Editing a minibinder against a Fur family ferric uptake regulator

A tyrosine sits on a helix of this Fur family transcriptional regulator from Kitasatospora, offering a binder both an aromatic face and a hydroxyl group. Arginines, a glutamate and several nonpolar side chains complete the site. All structures and binding effects described here are computed estimates, which only experiments could confirm.

Target: MDHRVAADLPAGAQRHGPDEGEVSRRLLREGGSRCTEPRVRVLEAVRSHGGHLTAAQIQARVTAGGRRVDLSTVYRTVERLMGLGLLHSLRGPGGELTFGMAGEPHHHAVCAGCGAVAEFPVALLDDGLSAAAAHTGFRVDTVVLSGRCPACRGTG

Starting binder, 88 residues: GVEVKAVFKKDENGEEILGVILIDNGGLGVYELDLKPYRDKSVQEIAEILKKQFEEELKEQESPEIKAQMRIDFELILAEIKKYLASQ

Here is the predicted structure of the unmutated complex.
Amino acid sequence: MDHRVAADLPAGAQRHGPDEGEVSRRLLREGGSRCTEPRVRVLEAVRSHGGHLTAAQIQARVTAGGRRVDLSTVYRTVERLMGLGLLHSLRGPGGELTFGMAGEPHHHAVCAGCGAVAEFPVALLDDGLSAAAAHTGFRVDTVVLSGRCPACRGTG
Amino acid sequence: GVEVKAVFKKDENGEEILGVILIDNGGLGVYELDLKPYRDKSVQEIAEILKKQFEEELKEQESPEIKAQMRIDFELILAEIKKYLASQ
Repeated sequence: MDHRVAADLPAGAQRHGPDEGEVSRRLLREGGSRCTEPRVRVLEAVRSHGGHLTAAQIQARVTAGGRRVDLSTVYRTVERLMGLGLLHSLRGPGGELTFGMAGEPHHHAVCAGCGAVAEFPVALLDDGLSAAAAHTGFRVDTVVLSGRCPACRGTG
Repeated sequence: GVEVKAVFKKDENGEEILGVILIDNGGLGVYELDLKPYRDKSVQEIAEILKKQFEEELKEQESPEIKAQMRIDFELILAEIKKYLASQ
């Protein structure tokens, strides 16, 4: 009896348009990287999502595009993309490591109810973080706000 | 929590391939093991070979955070593969 590997694809989700992968290829070239297929596919999966994904979620998205990439290759590729400054990591509420676009420096708000992530500019907290650093003596490297997203706030 | 399942499937030639599905946080990750190279080996031999391969893959990573996560994933995958093979 055959068992399908759970990689069902929504029809047409990531296969349309002449610019599919072109943004990712440009980002890779500008970062001084070769445009290997794993690098393009992984970067595009994260970029098109717009938030943060675990390695397994990245693998699933790449597989949905018809190109299977094993989990080890995803980890190697993400590490390379982080080294290029294109991706960064963030631990989710359960402690799981996730990856998102590095882009401009930003902070994260994570929903304790559903795990949704919102990004916001670092400047929004500059004054507060400077005061907190002065008070505590810490050098602040990252900030994660934990709370409830609009959908979860409304369910009380 | 991470849920892991071994999924038995066959390739286009009818040969058995073991897939391990990492079902976590709404994502579905897949590790595939081609069983053909291992059909003359015991479960313990297969586990030792895979553990060695996993350790070599870990050496290729530089980030401590990524290494830590990969080790968690590999231990779960290895445990599920051993469980599946022992049930055969």

At the start, the binder's second helix laid I66, Q69, M70 and D73 against that tyrosine, Y75. Binder E32 and E60 formed salt bridges with target R68 and R76, and the binder's backbone at E62 and S63 hydrogen-bonded to target E79.

Round 1 tried Q44K and Q69E, and the design ranked worse. No reliable binding pose emerged. Binder Q44 had made no lasting contact, whereas Q69 had rested against target Y75 and L97 and hydrogen-bonded to the L97 backbone. Glutamate normally cannot donate a hydrogen bond and brings a charge to these nonpolar surfaces, making Q69E the likelier cause.

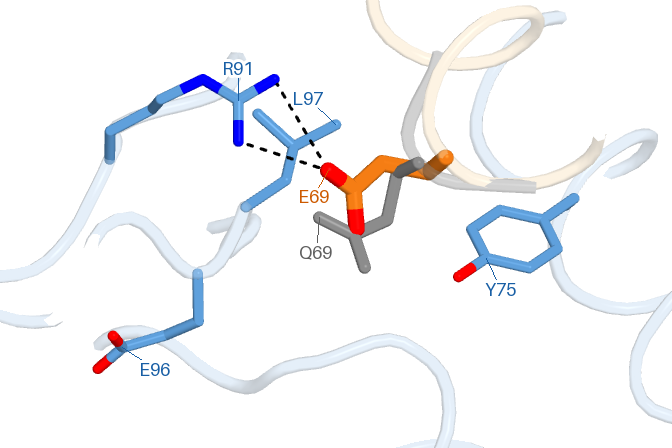
Q69E near target Y75 and L97, with the old side chain in gray, the new one in orange and target residues in blue. Throughout, dashed lines are the polar contacts of just the one model drawn; the text follows the consensus of the predictions, so the two can differ.

Round 2 combined K10R, L28I, E60K and Q69E and ranked far worse, again with an uncertain pose. Binder K10 and L28 had little or no contact to lose. Besides repeating the edit at 69, this variant replaced the salt bridge to target R76 with a potential repulsion between positive charges.

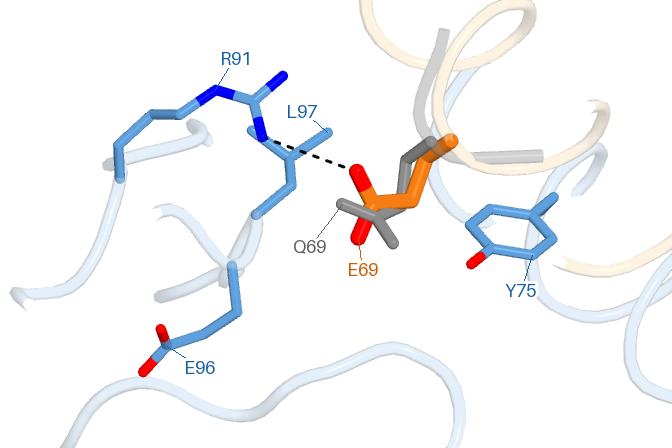
Q69E with target Y75, R91, E96 and L97.

With E32M and D73A, round 3 ranked far worse. The binder could not be placed with confidence. Methionine could not keep E32's salt bridge to target R68, and alanine lacked the carboxylate with which D73 had hydrogen-bonded to target Y75. Either loss might have been responsible.

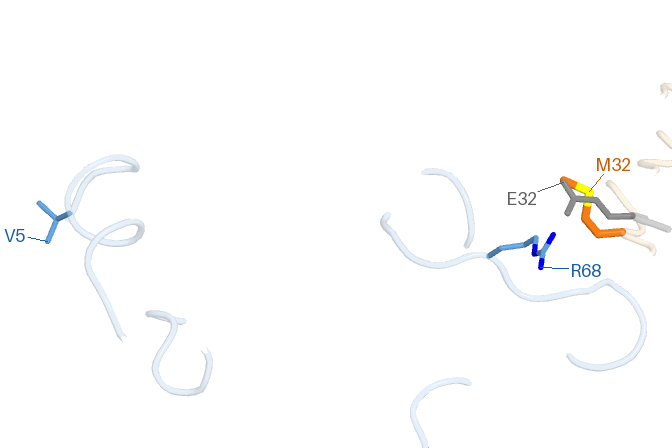
E32M beside target V5 and R68.

Round 4 introduced I21P, L22E, L28I and F74Y, and ranked worse. Its pose was unreliable, although none of the replaced residues had more than grazed the target. Proline and a new charge in the binder's second strand may instead have disturbed its fold.

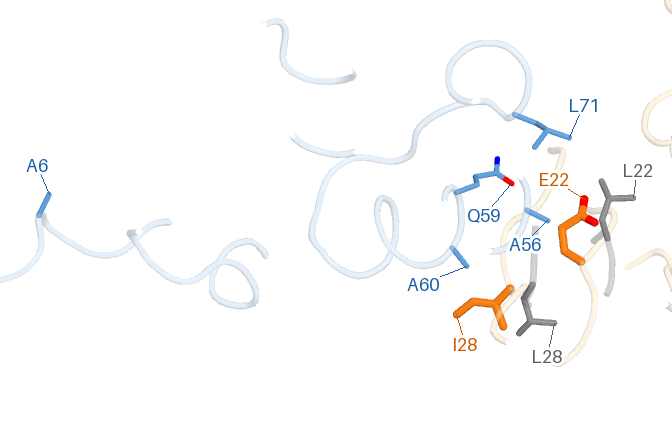
L28I and L22E near target A56, Q59, A60 and L71.

E65G and F74W, in round 5, ranked worse and left the pose unresolved. Binder E65 had hydrogen-bonded to target S89 and leaned on L97. Glycine offers no side chain for either job and tends to loosen helices, while tryptophan added bulk where F74 had only brushed target S72.

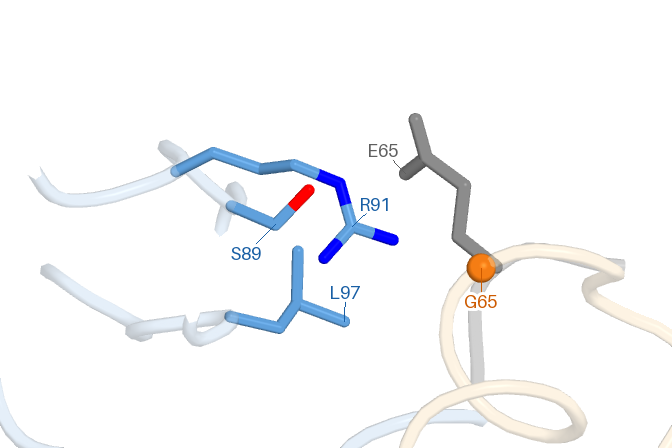
E65G facing target S89, R91 and L97.

Round 6 made G29L, V30W, E65Q and M70V, and the result ranked far worse. No dependable pose was found. The larger side chains at 29 and 30 may have crowded the stretch where the binder's backbone bonded to target Q59. Valine also had less reach than M70, which had lain against target Y75.

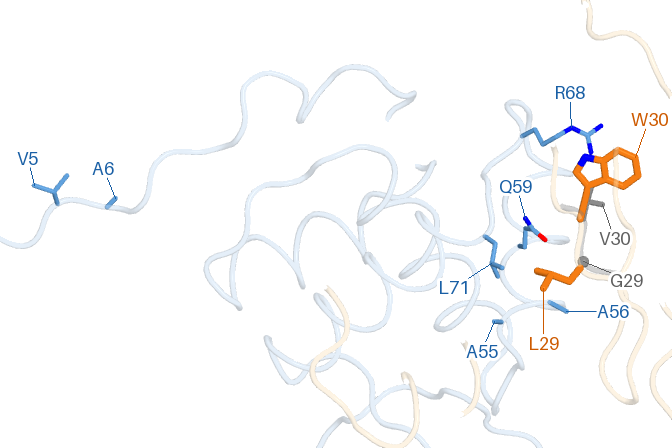
V30W and G29L near target A56, Q59, R68 and L71.

In round 7, L28Y, S63F, M70I and D73S together ranked far worse. Binder M70 and D73 had both touched target Y75, and S63 had bonded through its backbone to target E79. With no trustworthy pose to inspect, the loss could not be assigned to one edit.

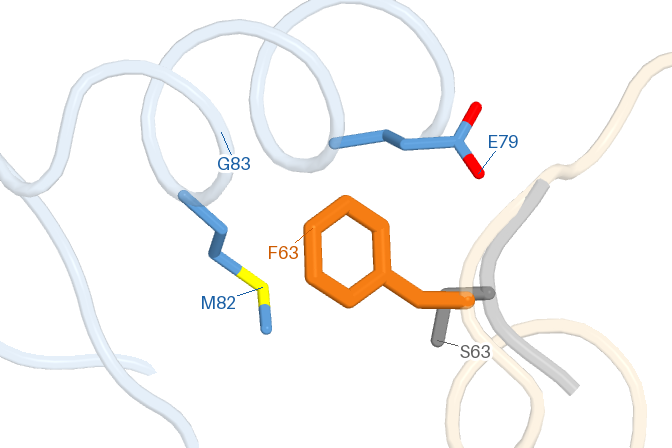
S63F beside target E79, M82 and G83.

Round 8, with F8M, K9F, E57K and M70I, ranked worse. Its placement was also uncertain. Removing binder K9 should have eased a repulsion with target R68, but E57K replaced the hydrogen-bond partner of target S72 with a positive charge, and M70I reshaped a contact with Y75.

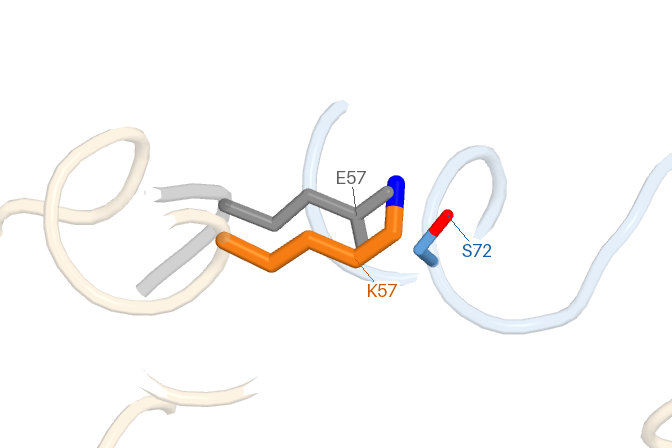
E57K beside target S72.

K10H, L28F, I66M and I77S made round 9 rank far worse, without a convincing pose. Of these binder residues, only I66 had substantial contacts, nestling among target Y75, E79 and F99. Flexible methionine may have fitted there less well, or a polar residue at 77 may have weakened the binder's own packing.

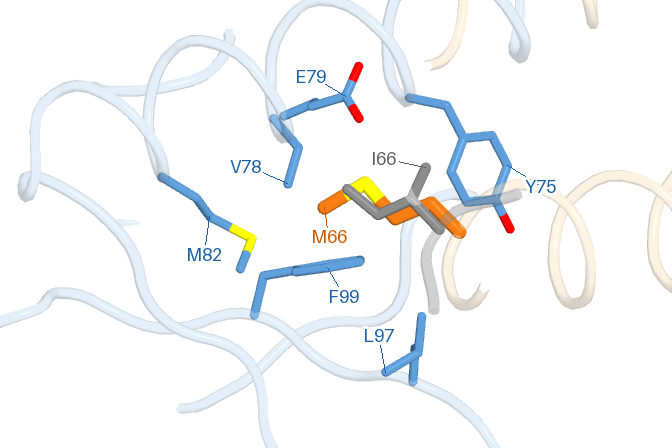
I66M among target Y75, E79, L97 and F99.

Round 10 tested L22I and D24L, and the design ranked about the same. Binder position 22 still had no steady contact. D24 had skimmed target Q57, whereas L24 settled against A56, and binder S63 drew closer to target E79. These additions brought no clear predicted benefit, so the starting sequence remained the best design so far.

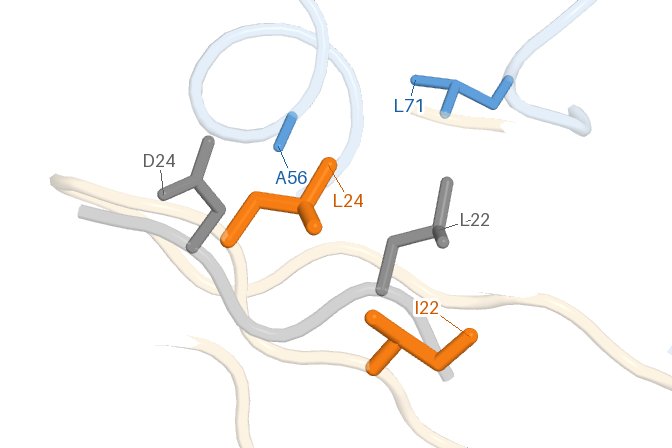
D24L and L22I with target A56 and L71.

The edits of round 11 were F8D, I66Y, M70V and F74Y, and they ranked far worse. The pose was again doubtful. Two of the binder's contacts with target Y75 changed at once, one growing and one shrinking, and aspartate at 8 put a charge into a strand where it may have upset the fold.

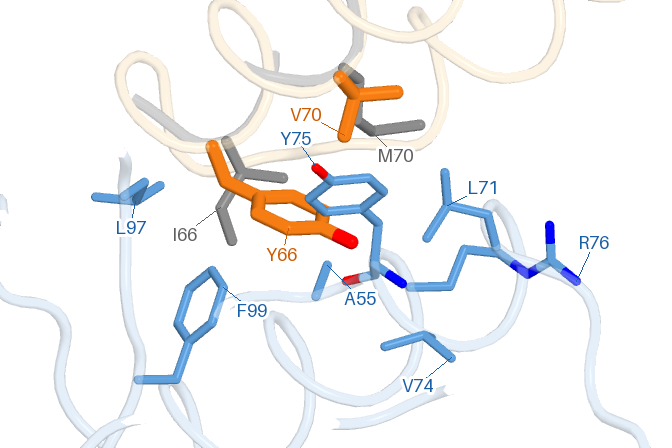
I66Y and M70V, laid onto the earlier design's pose, near target L71, Y75, L97 and F99.

Round 12 paired Q61A with S63L and ranked better. Binder Q61 had lain against target Y75 and R76, while A61 merely grazed E79. L63 kept the backbone hydrogen bond to target E79 and added side-chain contact with E79 and M82. Leucine can cover a methionine's nonpolar surface as serine cannot, which plausibly explains the gain, though neither edit was tested alone. Both were carried forward.

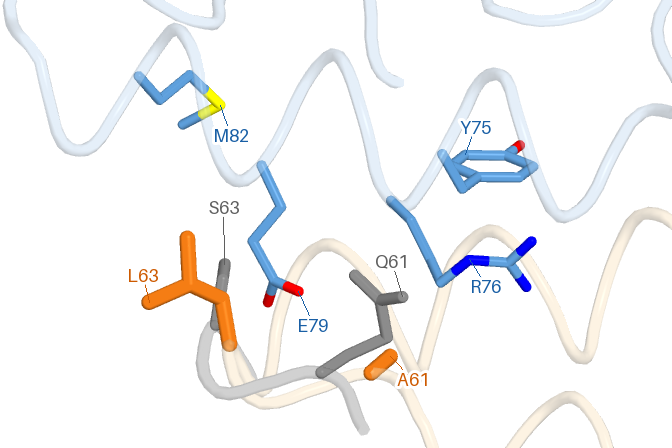
Q61A and S63L with target Y75, R76, E79 and M82.

Against this new best design so far, the Q69I and F74H edits of round 13 ranked far worse. No credible pose remained. Binder F74 had been peripheral, but isoleucine at 69 removed the amide that had bonded to the target's L97 backbone. Together with the Q69E variants, this suggested that a neutral polar side chain suits the position.

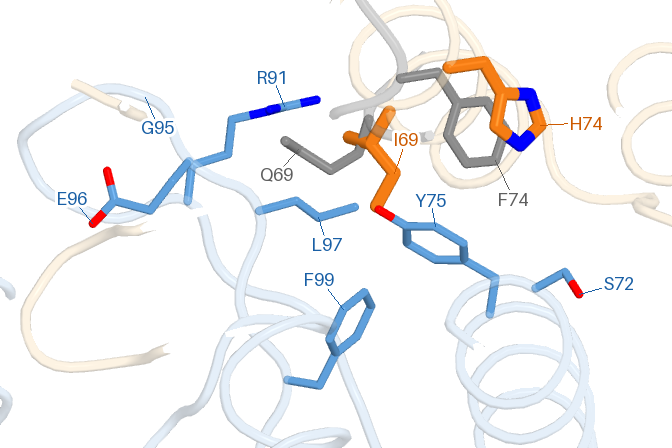
Q69I and F74H near target S72, Y75, L97 and F99.

Round 14 brought E57D, A61I, L63F and D73A, and ranked better. The shorter D57 kept the hydrogen bond to target S72, sat snugly against it and gained a salt bridge to R76. I61 reached target R76 and E79, whose side chains have nonpolar stems. F63 retained leucine's contacts and extended to target G83, where the absence of a side chain leaves room for a ring. Binder I66 also gained contact with target M82.

There were losses too: A73 gave up D73's contacts with target L71 and Y75, and binder Q69 lost its bond to the L97 backbone. All four edits were kept, with no way to apportion the credit. D73A and phenylalanine at 63 had appeared in poorly ranked variants in rounds 3 and 7, showing why a combination cannot condemn each of its members.

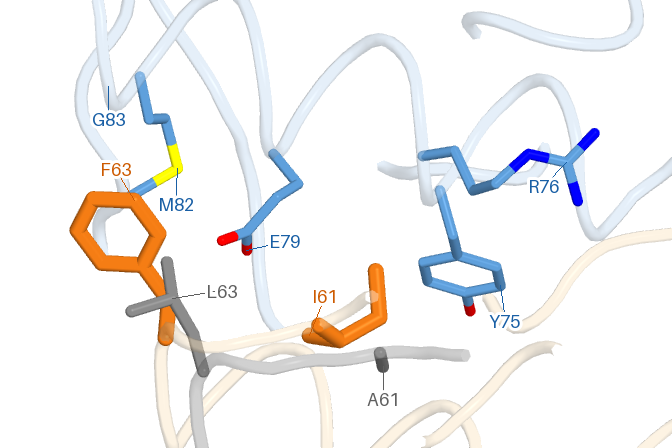
L63F and A61I with target R76, E79, M82 and G83.

G19A and L28A, tried in round 15, ranked far worse. Binder position 19 had no lasting contact before or after. In the best design so far, L28's backbone hydrogen-bonded to target Y75, but A28 only brushed A56. Binder Q69 also lost contact with target L97, while F74 gained contact with S72. Alanine has the same backbone as leucine, so the lost bond suggests a shift in the loop or the pose, which either edit could have caused.

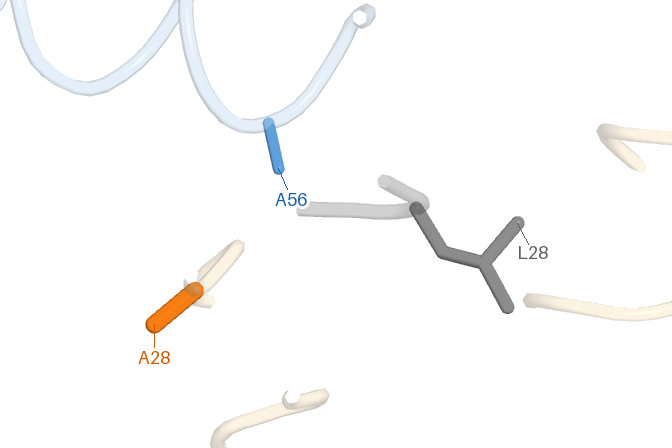
L28A beside target A56, with the old binder laid onto the new pose.

Round 16 applied G27Y, L28V, V30D and D57Y and ranked far worse, with no reliable pose. The backbones of binder G27, L28 and V30 had bonded to target A56, Y75 and Q59, respectively, and replacing a glycine may have distorted that stretch. Tyrosine at 57 also removed the charge that paired with target R76.

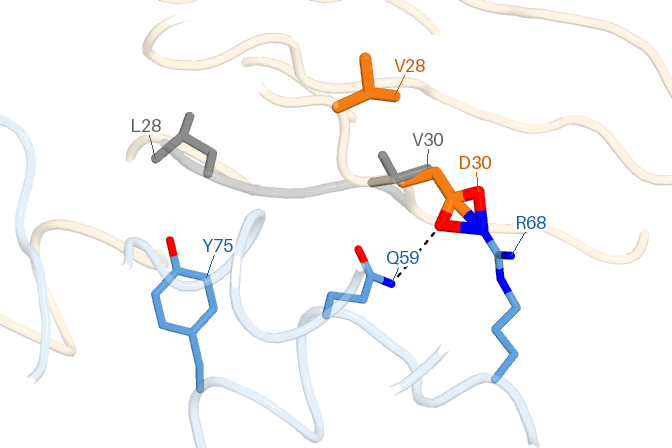
V30D and L28V near target Q59, R68 and Y75.

With G29L and I61L, round 17 ranked worse. Binder L61 met target R76 and E79 just as isoleucine had, and L29, like the glycine before it, touched the target only lightly. Elsewhere, binder E65 lost its hydrogen bond to target S89 and M70 gained contact with S72. That suggests a slight repositioning, but the contacts did not clearly explain the result.

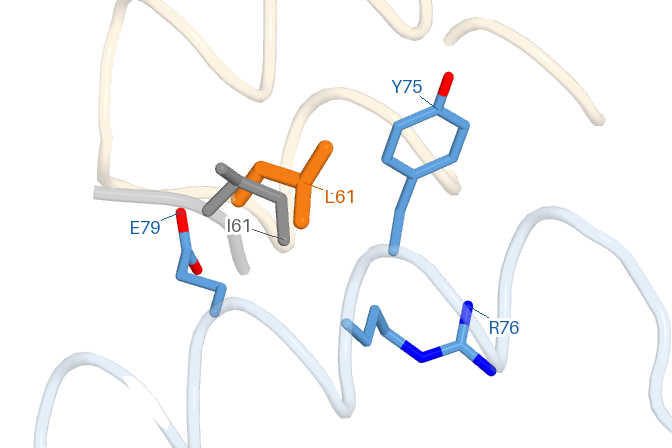
I61L with target Y75, R76 and E79.

The best design overall came from round 14. It differed from the start by E57D, Q61I, S63F and D73A, ranked far better, and had a confidently predicted interface.

Final binder: GVEVKAVFKKDENGEEILGVILIDNGGLGVYELDLKPYRDKSVQEIAEILKKQFEEDLKEIEFPEIKAQMRIAFELILAEIKKYLASQ

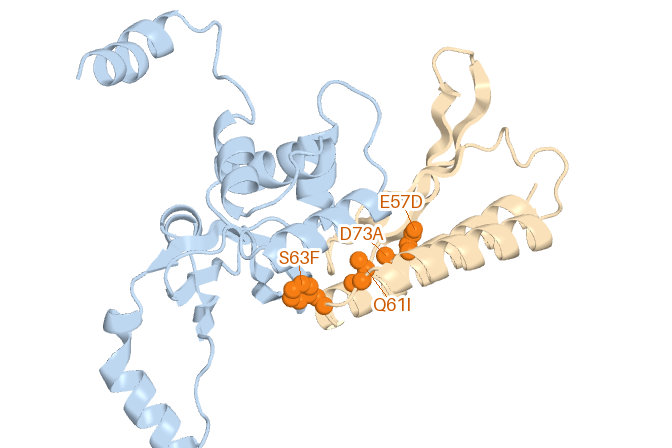
The final complex, with the target in pale blue, the binder in pale orange and side chains that differ from the start as orange spheres.

For this target, the predictions favor surrounding Y75 with nonpolar binder side chains, I66 and M70, and a neutral amide, Q69, which hydrogen-bonded to it in the final model. They favor a large hydrophobic residue at binder position 63 against target M82 and G83, and isoleucine at 61 across R76 and E79. Acidic side chains suit the target's arginines, with binder E32 facing R68 and D57 and E60 facing R76, while binder E65 supplies a hydrogen bond to S89. Backbone bonds from binder residues 27, 28, 30, 62 and 63 complete the interface, and an acid at 73 was dispensable in the final design.

The predictions argue against positive charges at binder positions 57 and 60, replacing Q69, I66 or M70, reshaping residues 27 to 30, and putting proline or charges in place of nonpolar strand residues. Because every round combined edits, these preferences remain inferences.